The target is a YolD-like family protein from Bacillales: MQKSYTRWHGLFVSEHPSPATDEPIIDPQPLLSASERRDIHEMLAIAFERKCPVFIQSWQDRHFHYHRGTIRQIDEEQEILIYLDPFGEWPLSLNTITSVHMLE

The starting binder is a nanobody of 118 residues: QVQLVEYGGGSVQAGGYLRLSCVASGSVHSIGPMGWYRQAPGKERELVASITREGYTNYADSVKGRFTISRDNAKNTVYLQMNSLKPEDTAVYYCAALVYSIGRTIYWGQGTQVTVSS

Predicted starting complex, target first:
């Protein structure tokens, strides 16, 4: 049985909701291990090689963002990828990516 | 589920301007890029401009320098400022949004008519 000492640790979260105000919605920033980051990069490379569509979660500006499309380019030197969806080709910083899932 | 409502269409003379807006409601946290397509009679629907939640933009070549897309994520609203309008811009303009959803990934507004007369 695995202990989880970090379940209550390291969250940056507003904990004081005001009952009559528009409280900003903030997602807690995930903490990723070096191993998890390597796994993400490997999966992105596989999806790029196979031309497999991906669903990507990223964290930026205190929120999760979602990206769905086909990877067109991975630039390890600039630490970005370019993905295509029906609305265009878009850059995404590799260091903001928190999970990736191949669709298929 | 997402609903998109367009505002701001109408008729102007060539050289004029219009500003379109599109307000999203429903499951808005799932919205990624938003944008505008248009369809003139007898033509295929074409992408005019799009913008990601992060602020990256894409424009059709025919509107670059004349149209500006912008987005207010807090209001779930996308805007299209259309300057230096030409008769060739006459079309029904549709707001569109891409969302993560099983079964449907693109949502459309009902469209708003833009008419540019000589």
């Amino acid at each position: 049985m695995q202990k989880s000492y970090t379940r209550w640790h390291g969250l940056f979260v507003s904990e004081h909701p005001s009952p009559a105000t528009d409280e900003p919605i903030i997602d807690p920033q995930p903490l990723l291990s070096a191993s998890e980051r390597r796994d993400i990069h490997e999966m992105l490379a596989i999806a790029f090689e196979r031309k497999c569509p991906v669903f990507i979660q990223s964290w930026q500006d205190r929120h999760f963002h979602y990206h769905r499309g086909t990877i067109r380019q991975i630039d390890e030197e600039q630490e970005i990828l370019i993905y295509l969806d029906p609305f265009g080709e878009w850059p995404l910083s590799l260091n903001t990516i928190t999970s990736v899932h191949m669709l298929e | 589920q997402v609903q998109l409502v367009e505002y701001g269409g109408g008729s102007v003379q060539a050289g004029g301007y219009l500003r379109l807006s599109c307000v999203a409601s429903g499951s808005v946290h799932s919205i990624g890029p938003m944008g505008w397509y248009r369809q003139a009679p007898g033509k295929e629907r074409e992408l005019v401009a799009s913008i990601t939640r992060e602020g990256y933009t894409n424009y059709a070549d025919s509107v670059k320098g004349r149209f500006t897309i912008s987005r207010d994520n807090a209001k779930n609203t996308v805007y299209l400022q259309m300057n230096s309008l030409k008769p060739e811009d006459t079309a029904v303009y549709y707001c569109a949004a891409l969302v993560y959803s099983i079964g449907r990934t693109i949502y459309w507004g009902q469209g708003t008519q833009v008419t540019v007369s000589s």

The site comprises target strands carrying His65 to Arg68, Tyr83 and Trp90, and a loop from Asp85 to Gly88. The binder's Pro33, Tyr37, Leu47, Ser50, Ala96, Leu98 and Ile106 surround the target's Phe87, while CDR2 lies against the target's Trp90. Numbering is sequential along each chain and follows no antibody scheme.

All structures, gains, losses and ties here are computed rather than measured. Each round makes swaps in the parent sequence, meaning the best design so far.

## Round 1: E54M and T105V

When E54M and T105V are applied, binding is predicted to weaken. In the parent, Glu54 of CDR2 rests against the target's His65 and hydrogen-bonds to it, while Thr105 of CDR3 makes no lasting contact. Methionine is poorly suited to that bond, but the variant cannot be placed reliably on the target, so the cause is uncertain. Both swaps are dropped.

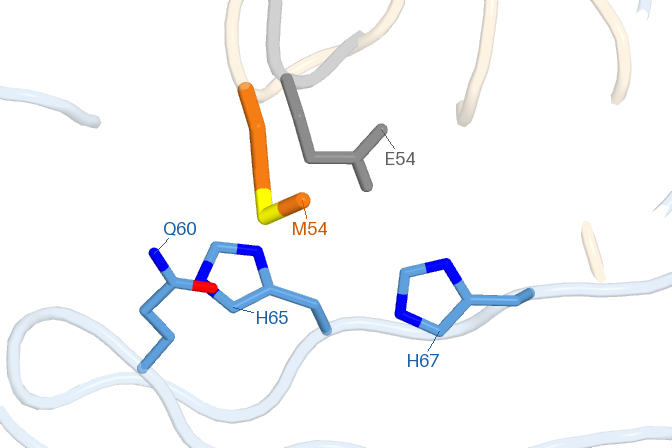
E54M near target Gln60, His65 and His67, with the old side chain in gray, the new one in orange and target residues in blue. The close-ups each come from a single predicted structure, whose polar contacts are dashed; only those that persist from model to model count as bonds in the text.

## Round 2: T52Q, R53K and E54L

The T52Q, R53K and E54L variant is a keeper, predicted to bind better. Within CDR2, Gln52 retains threonine's contact with target Trp90 and adds a hydrogen bond to target Tyr83, plausibly because its amide reaches farther. Leu54 gives up the bond to target His65 but lies against it and the neighboring Gln60. Lys53, like the arginine it replaces, has no stable partner.

Elsewhere, binder Tyr100 leaves target Phe55 and bonds to target Asp85, binder Pro33 meets target Trp90, and binder Asn58 shifts its bond from the target backbone at Phe87 to Glu89. No single swap can take the credit, and all three carry forward.

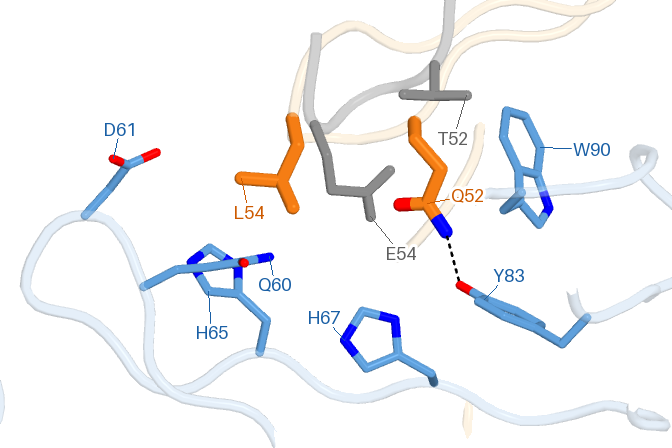
E54L and T52Q with target Gln60, His65, Tyr83 and Trp90.

## Round 3: Y56H and R104L

Comparing Y56H plus R104L with the parent sequence, the predicted advantage goes to the variant. Binder His56 sits against target Trp90 and Pro91, as tyrosine does, and binder Leu104 keeps arginine's contacts with target Arg68 and Pro86.

The unchanged contacts do not explain the gain. One possibility is that leucine removes a positive charge beside the target's Arg68 while preserving nonpolar contact. Both swaps enter the parent sequence.

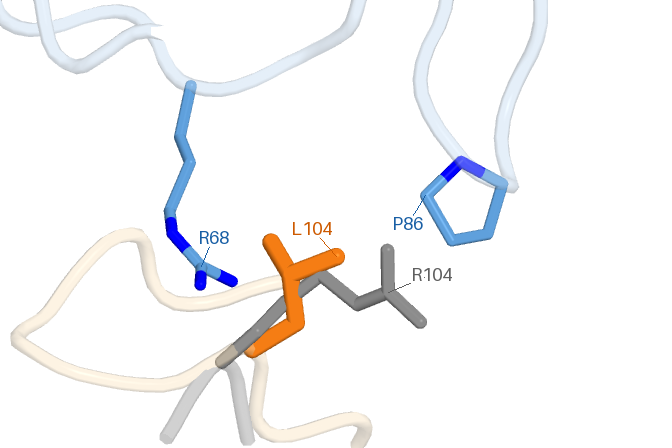
R104L beside target Arg68 and Pro86.

## Round 4: A97I and L98S

A97I with L98S is worth a look because it impairs predicted binding. Binder position 97 only grazes target Phe87 with either side chain. Binder Leu98 spans target Asp85 and Phe87, whereas serine reaches only Phe87.

Binder Tyr100 also loses its bond to target Asp85 and its contact with target His67, and binder Tyr37 slips off Phe87. Leucine's bulk may help seat these neighbors. Neither swap is kept.

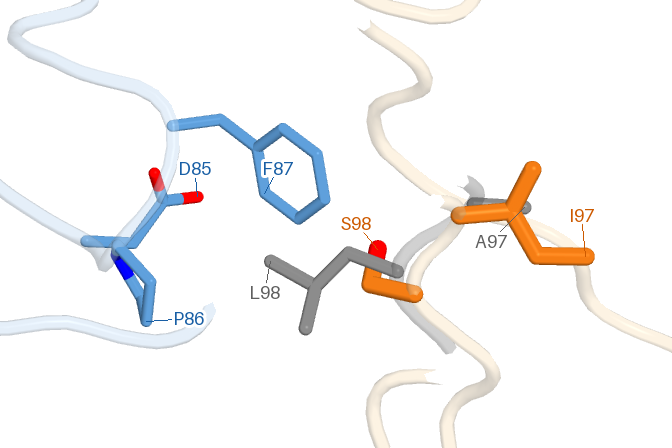
L98S and A97I near target Asp85, Pro86 and Phe87.

## Round 5: L54R and A97P

The affinity of the L54R and A97P variant is estimated to be far lower than that of the parent sequence, which stays. In the parent, Leu54 contacts target Gln60 and His65, and Ala97 skims target Phe87. The variant has no dependable placement. Proline may distort the strand entering CDR3, or arginine may fit poorly where leucine sits, but no contacts can settle this.

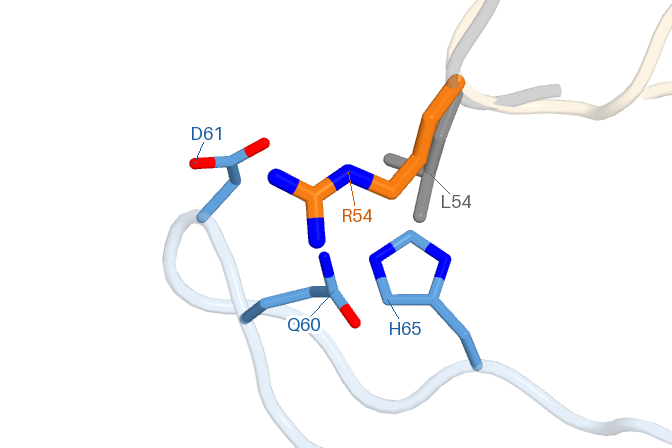
L54R, with the variant laid onto the parent's pose, near target Gln60, Asp61 and His65.

## Round 6: A96G and I102L

My read on A96G with I102L is no real difference in predicted affinity. Removing binder Ala96's methyl group leaves only a glancing contact with target Phe87. The backbone hydrogen bond from binder position 102 to target Arg68 disappears, and binder Tyr100 fits less closely against target Asp85. Some contacts can apparently go at little net cost. With no gain, the parent sequence stands.

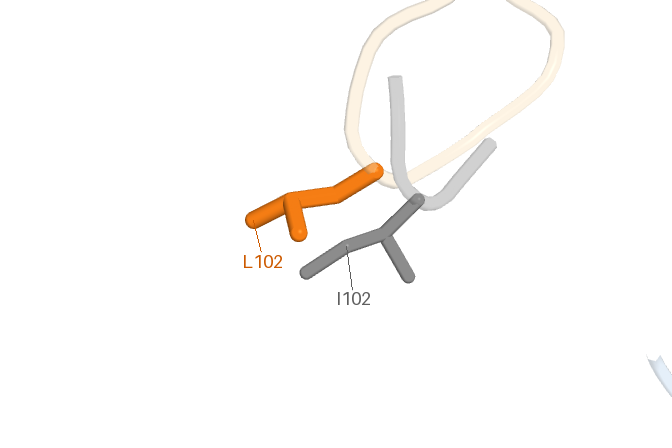
I102L, with no target residue close enough to be drawn.

## Round 7: P33D, T57R and S101L

When P33D, T57R and S101L are applied, binding is expected to weaken sharply. In CDR1, Asp33 keeps proline's contacts with target Phe87 and Trp90 and even hydrogen-bonds to Trp90, but it puts a negative charge close to target Asp85. Binder positions 57 and 101 remain marginal.

Binder Tyr100 loses its Asp85 bond and its contact with target His67, and binder Asn58 leaves target Gly88. Charge repulsion plausibly outweighs the new hydrogen bond, though it is not tested alone. The swaps are discarded.

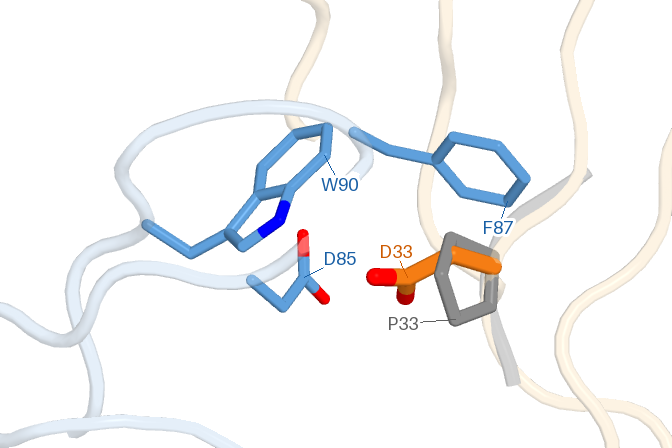
P33D, with the old binder laid onto the new pose, near target Asp85, Phe87 and Trp90.

## Round 8: P33A and L98Y

The P33A and L98Y variant is one to drop, modelled as binding worse. Binder Ala33 still touches target Phe87 but lacks proline's reach to target Trp90. Binder Tyr98 keeps leucine's partners, adds target Pro86 and bonds to the backbone of target Arg68, while binder Tyr100 no longer rests on target Asp85. What is gained at one position may not repay what is lost at others.

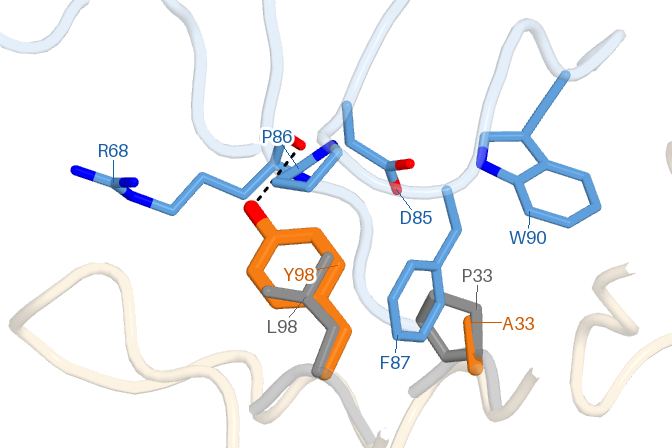
L98Y and P33A, with the old binder laid onto the new pose, among target Arg68, Asp85, Pro86, Phe87 and Trp90.

## Round 9: S50T and V99I

Setting S50T plus V99I against the parent sequence, predicted binding favors the variant. Binder Thr50 preserves serine's hydrogen bond to the backbone of target Phe87 and its contacts with that residue and target Trp90. Its extra methyl group may fill space beside the rings. Binder position 99 has no regular contact before or after, though it could influence the shape of CDR3.

Binder Asn58 regains its bond to the Phe87 backbone, and the backbone bond to target Arg68 passes from binder Ile102 to Tyr100. Both swaps carry forward, their shares unresolved.

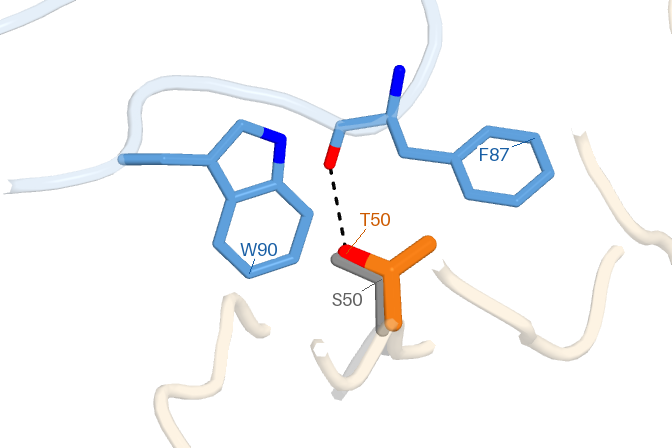
S50T beside target Phe87 and Trp90.

## Round 10: M34T and G103T

M34T with G103T deserves attention because it greatly impairs predicted binding. Before and after, these binder positions merely brush target Phe87 and Arg68, respectively.

The changes lie elsewhere. Binder Asn58 trades its Phe87 bond for contact with target Trp90, binder Ile106 leaves target Pro86, and backbone bonding to Arg68 moves from binder Tyr100 to Ser101 and Ile102. The effect may be indirect, since a methionine at this spot usually supports the nanobody core and glycine permits unusual loop turns. The parent sequence stays.

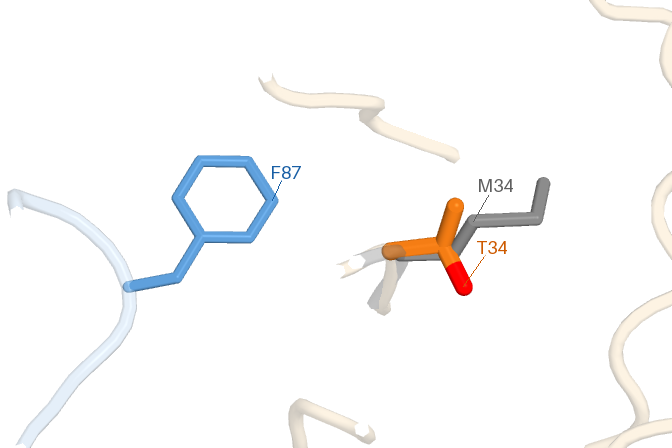
M34T, with the old binder laid onto the new pose, near target Phe87.

## Round 11: P33L, I51F and Y100V

With P33L, I51F and Y100V, affinity is estimated to be far below that of the parent sequence. In the parent, Pro33 meets target Phe87 and Trp90, Ile51 hardly reaches Trp90, and Tyr100 lies along target Tyr66, His67, Arg68 and Asp85, bonding to the last two. Valine lacks tyrosine's ring and hydroxyl, and the other swaps add bulk. Without a trustworthy pose, these remain only candidate causes. None of the swaps is kept.

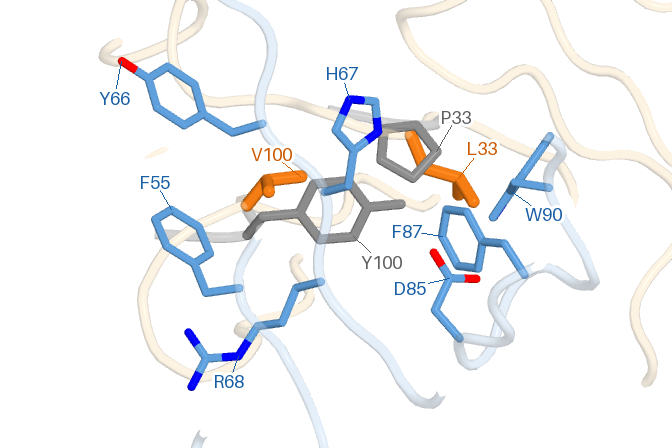
Y100V and P33L, with the variant laid onto the parent's pose, near target Tyr66, His67, Arg68, Asp85, Phe87 and Trp90.

## Round 12: Q52L and L104G

My read on Q52L with L104G is a large loss in predicted affinity. Binder Leu52 still contacts target Trp90 but cannot make glutamine's bond to target Tyr83. Binder Gly104, lacking a side chain, loses target Pro86 and scarcely reaches target Arg68.

The binder's Pro33 and Tyr37 also part from target Trp90 and Phe87, respectively. New contacts, such as binder Tyr100 against target Phe55, apparently do not compensate. Either swap could be responsible, and both are dropped.

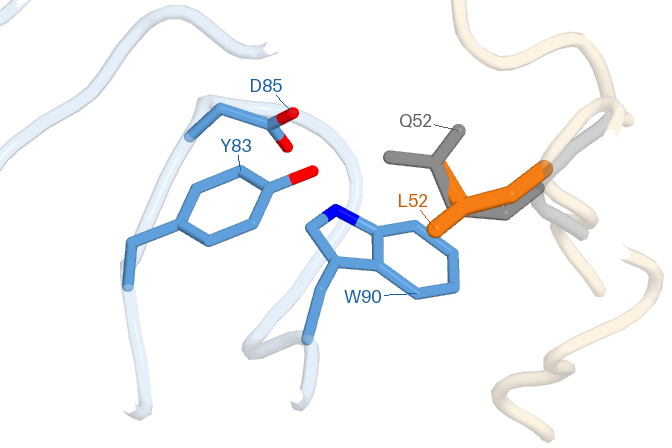
Q52L near target Tyr83, Asp85 and Trp90.

## Round 13: P33A and L54Q

When P33A and L54Q are applied, binding is predicted to weaken. Binder Gln54 contacts target His65 just as leucine does, while binder Ala33 again loses target Trp90. Binder Asn58 moves against Trp90 and gives up its bond to target Phe87. The echo of round 8 suggests that proline's ring matters, although alanine has company both times. The parent sequence is unchanged.

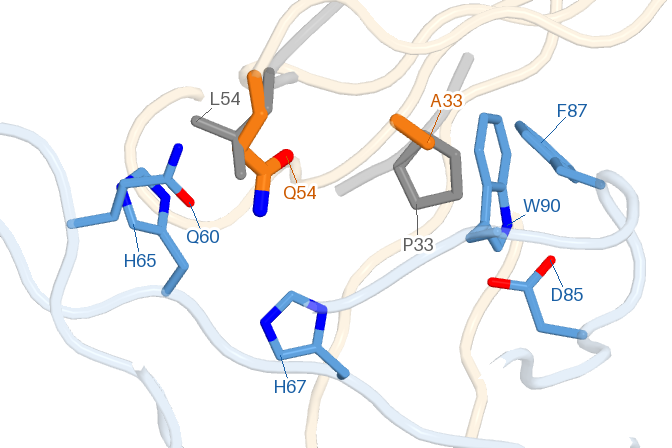
P33A and L54Q with target Gln60, His65, Phe87 and Trp90.

## Round 14: N58W and Y100I

The N58W and Y100I variant is dropped, as it is predicted to bind far worse. Binder Trp58 leans on target Trp90 but forfeits asparagine's bonds to the target backbone at Phe87 and Glu89. Binder Ile100 retains only target Tyr66, losing the target's His67, Arg68 and Asp85. The binder's Pro33 and Tyr37 lose aromatic contacts too. Nonpolar bulk seems a poor substitute for these directional hydrogen bonds.

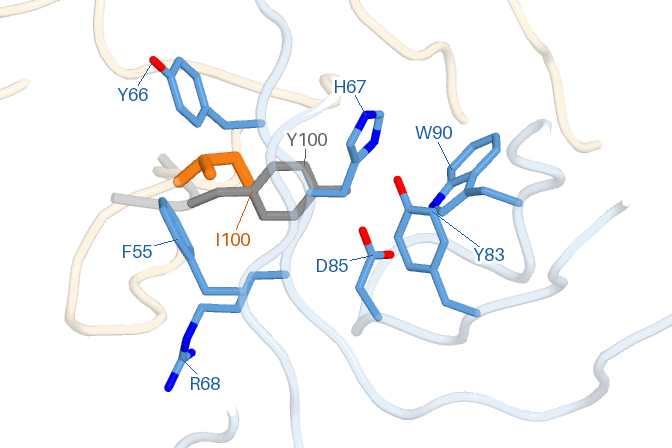
Y100I among target Tyr66, His67, Arg68 and Asp85.

## Round 15: A96N and I106V

Comparing A96N plus I106V with the parent sequence, the parent has a wide predicted advantage and is retained. Its Ala96 and Ile106 both border target Phe87, and Ile106 also contacts target Pro86. Asparagine would bring a larger, polar group into this nonpolar pocket, and valine would shorten one wall. This is inference only, because the variant's position on the target is uncertain.

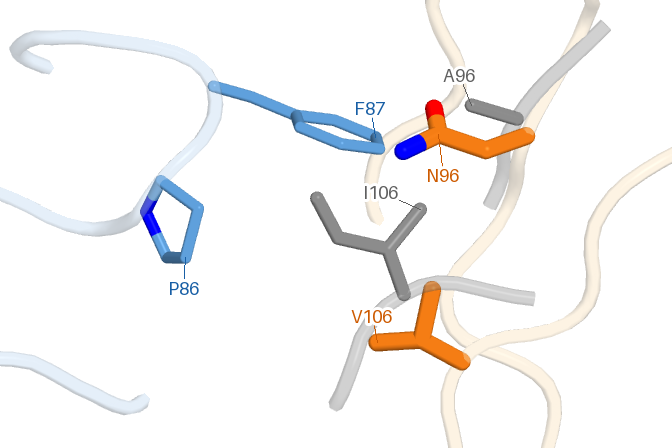
I106V and A96N, with the variant laid onto the parent's pose, near target Pro86 and Phe87.

## Round 16: P33I and L104E

P33I with L104E is worth examining because it severely impairs predicted binding. The parent's Pro33 fits against target Phe87 and Trp90, and its Leu104 against target Arg68 and Pro86. Glutamate might seem a natural partner for Arg68, but no convincing complex emerges. Branched isoleucine may crowd the rings, or glutamate may sacrifice nonpolar contact. Neither swap is kept.

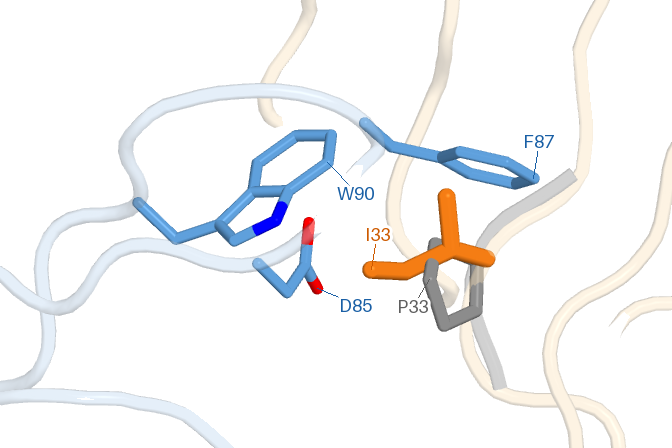
P33I, with the variant laid onto the parent's pose, near target Asp85, Phe87 and Trp90.

## What this target wants

The best design comes from round 9, carries S50T, T52Q, R53K, E54L, Y56H, V99I and R104L, and is predicted to bind far better than the start, with a confidently modelled interface: QVQLVEYGGGSVQAGGYLRLSCVASGSVHSIGPMGWYRQAPGKERELVATIQKLGHTNYADSVKGRFTISRDNAKNTVYLQMNSLKPEDTAVYYCAALIYSIGLTIYWGQGTQVTVSS

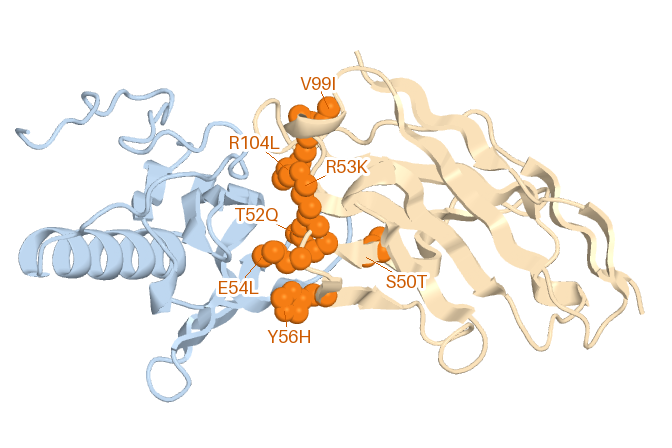
The whole final complex, with the target in pale blue, the binder in pale orange and side chains that differ from the start as orange spheres.

The predictions favor a snug, largely nonpolar pocket for target Phe87, formed by the binder's Pro33, Tyr37, Leu47, Thr50, Leu98, Ile106 and a small residue at 96. The binder's Pro33, Thr50, Gln52 and His56 cover target Trp90. At the edges, the favored design has leucine at 54 against target His65 and at 104 against target Arg68 and Pro86.

They also favor well-placed polar groups. The binder's Tyr37, Thr50 and Asn58 bond to the target backbone, its Gln52 reaches target Tyr83, and its Tyr100 lies along the target strand while bonding to Arg68 and Asp85.

Because swaps always come in groups, individual preferences remain inferences. Still, the predictions argue against replacing binder Pro33, placing negative charge near target Asp85, putting polar residues at binder positions 96 or 98, or trading the hydrogen bonds at 52, 58 and 100 for nonpolar bulk. They also favor keeping the binder's Met34, Ala97 and Gly103, which make little contact but may hold the binding surface in shape.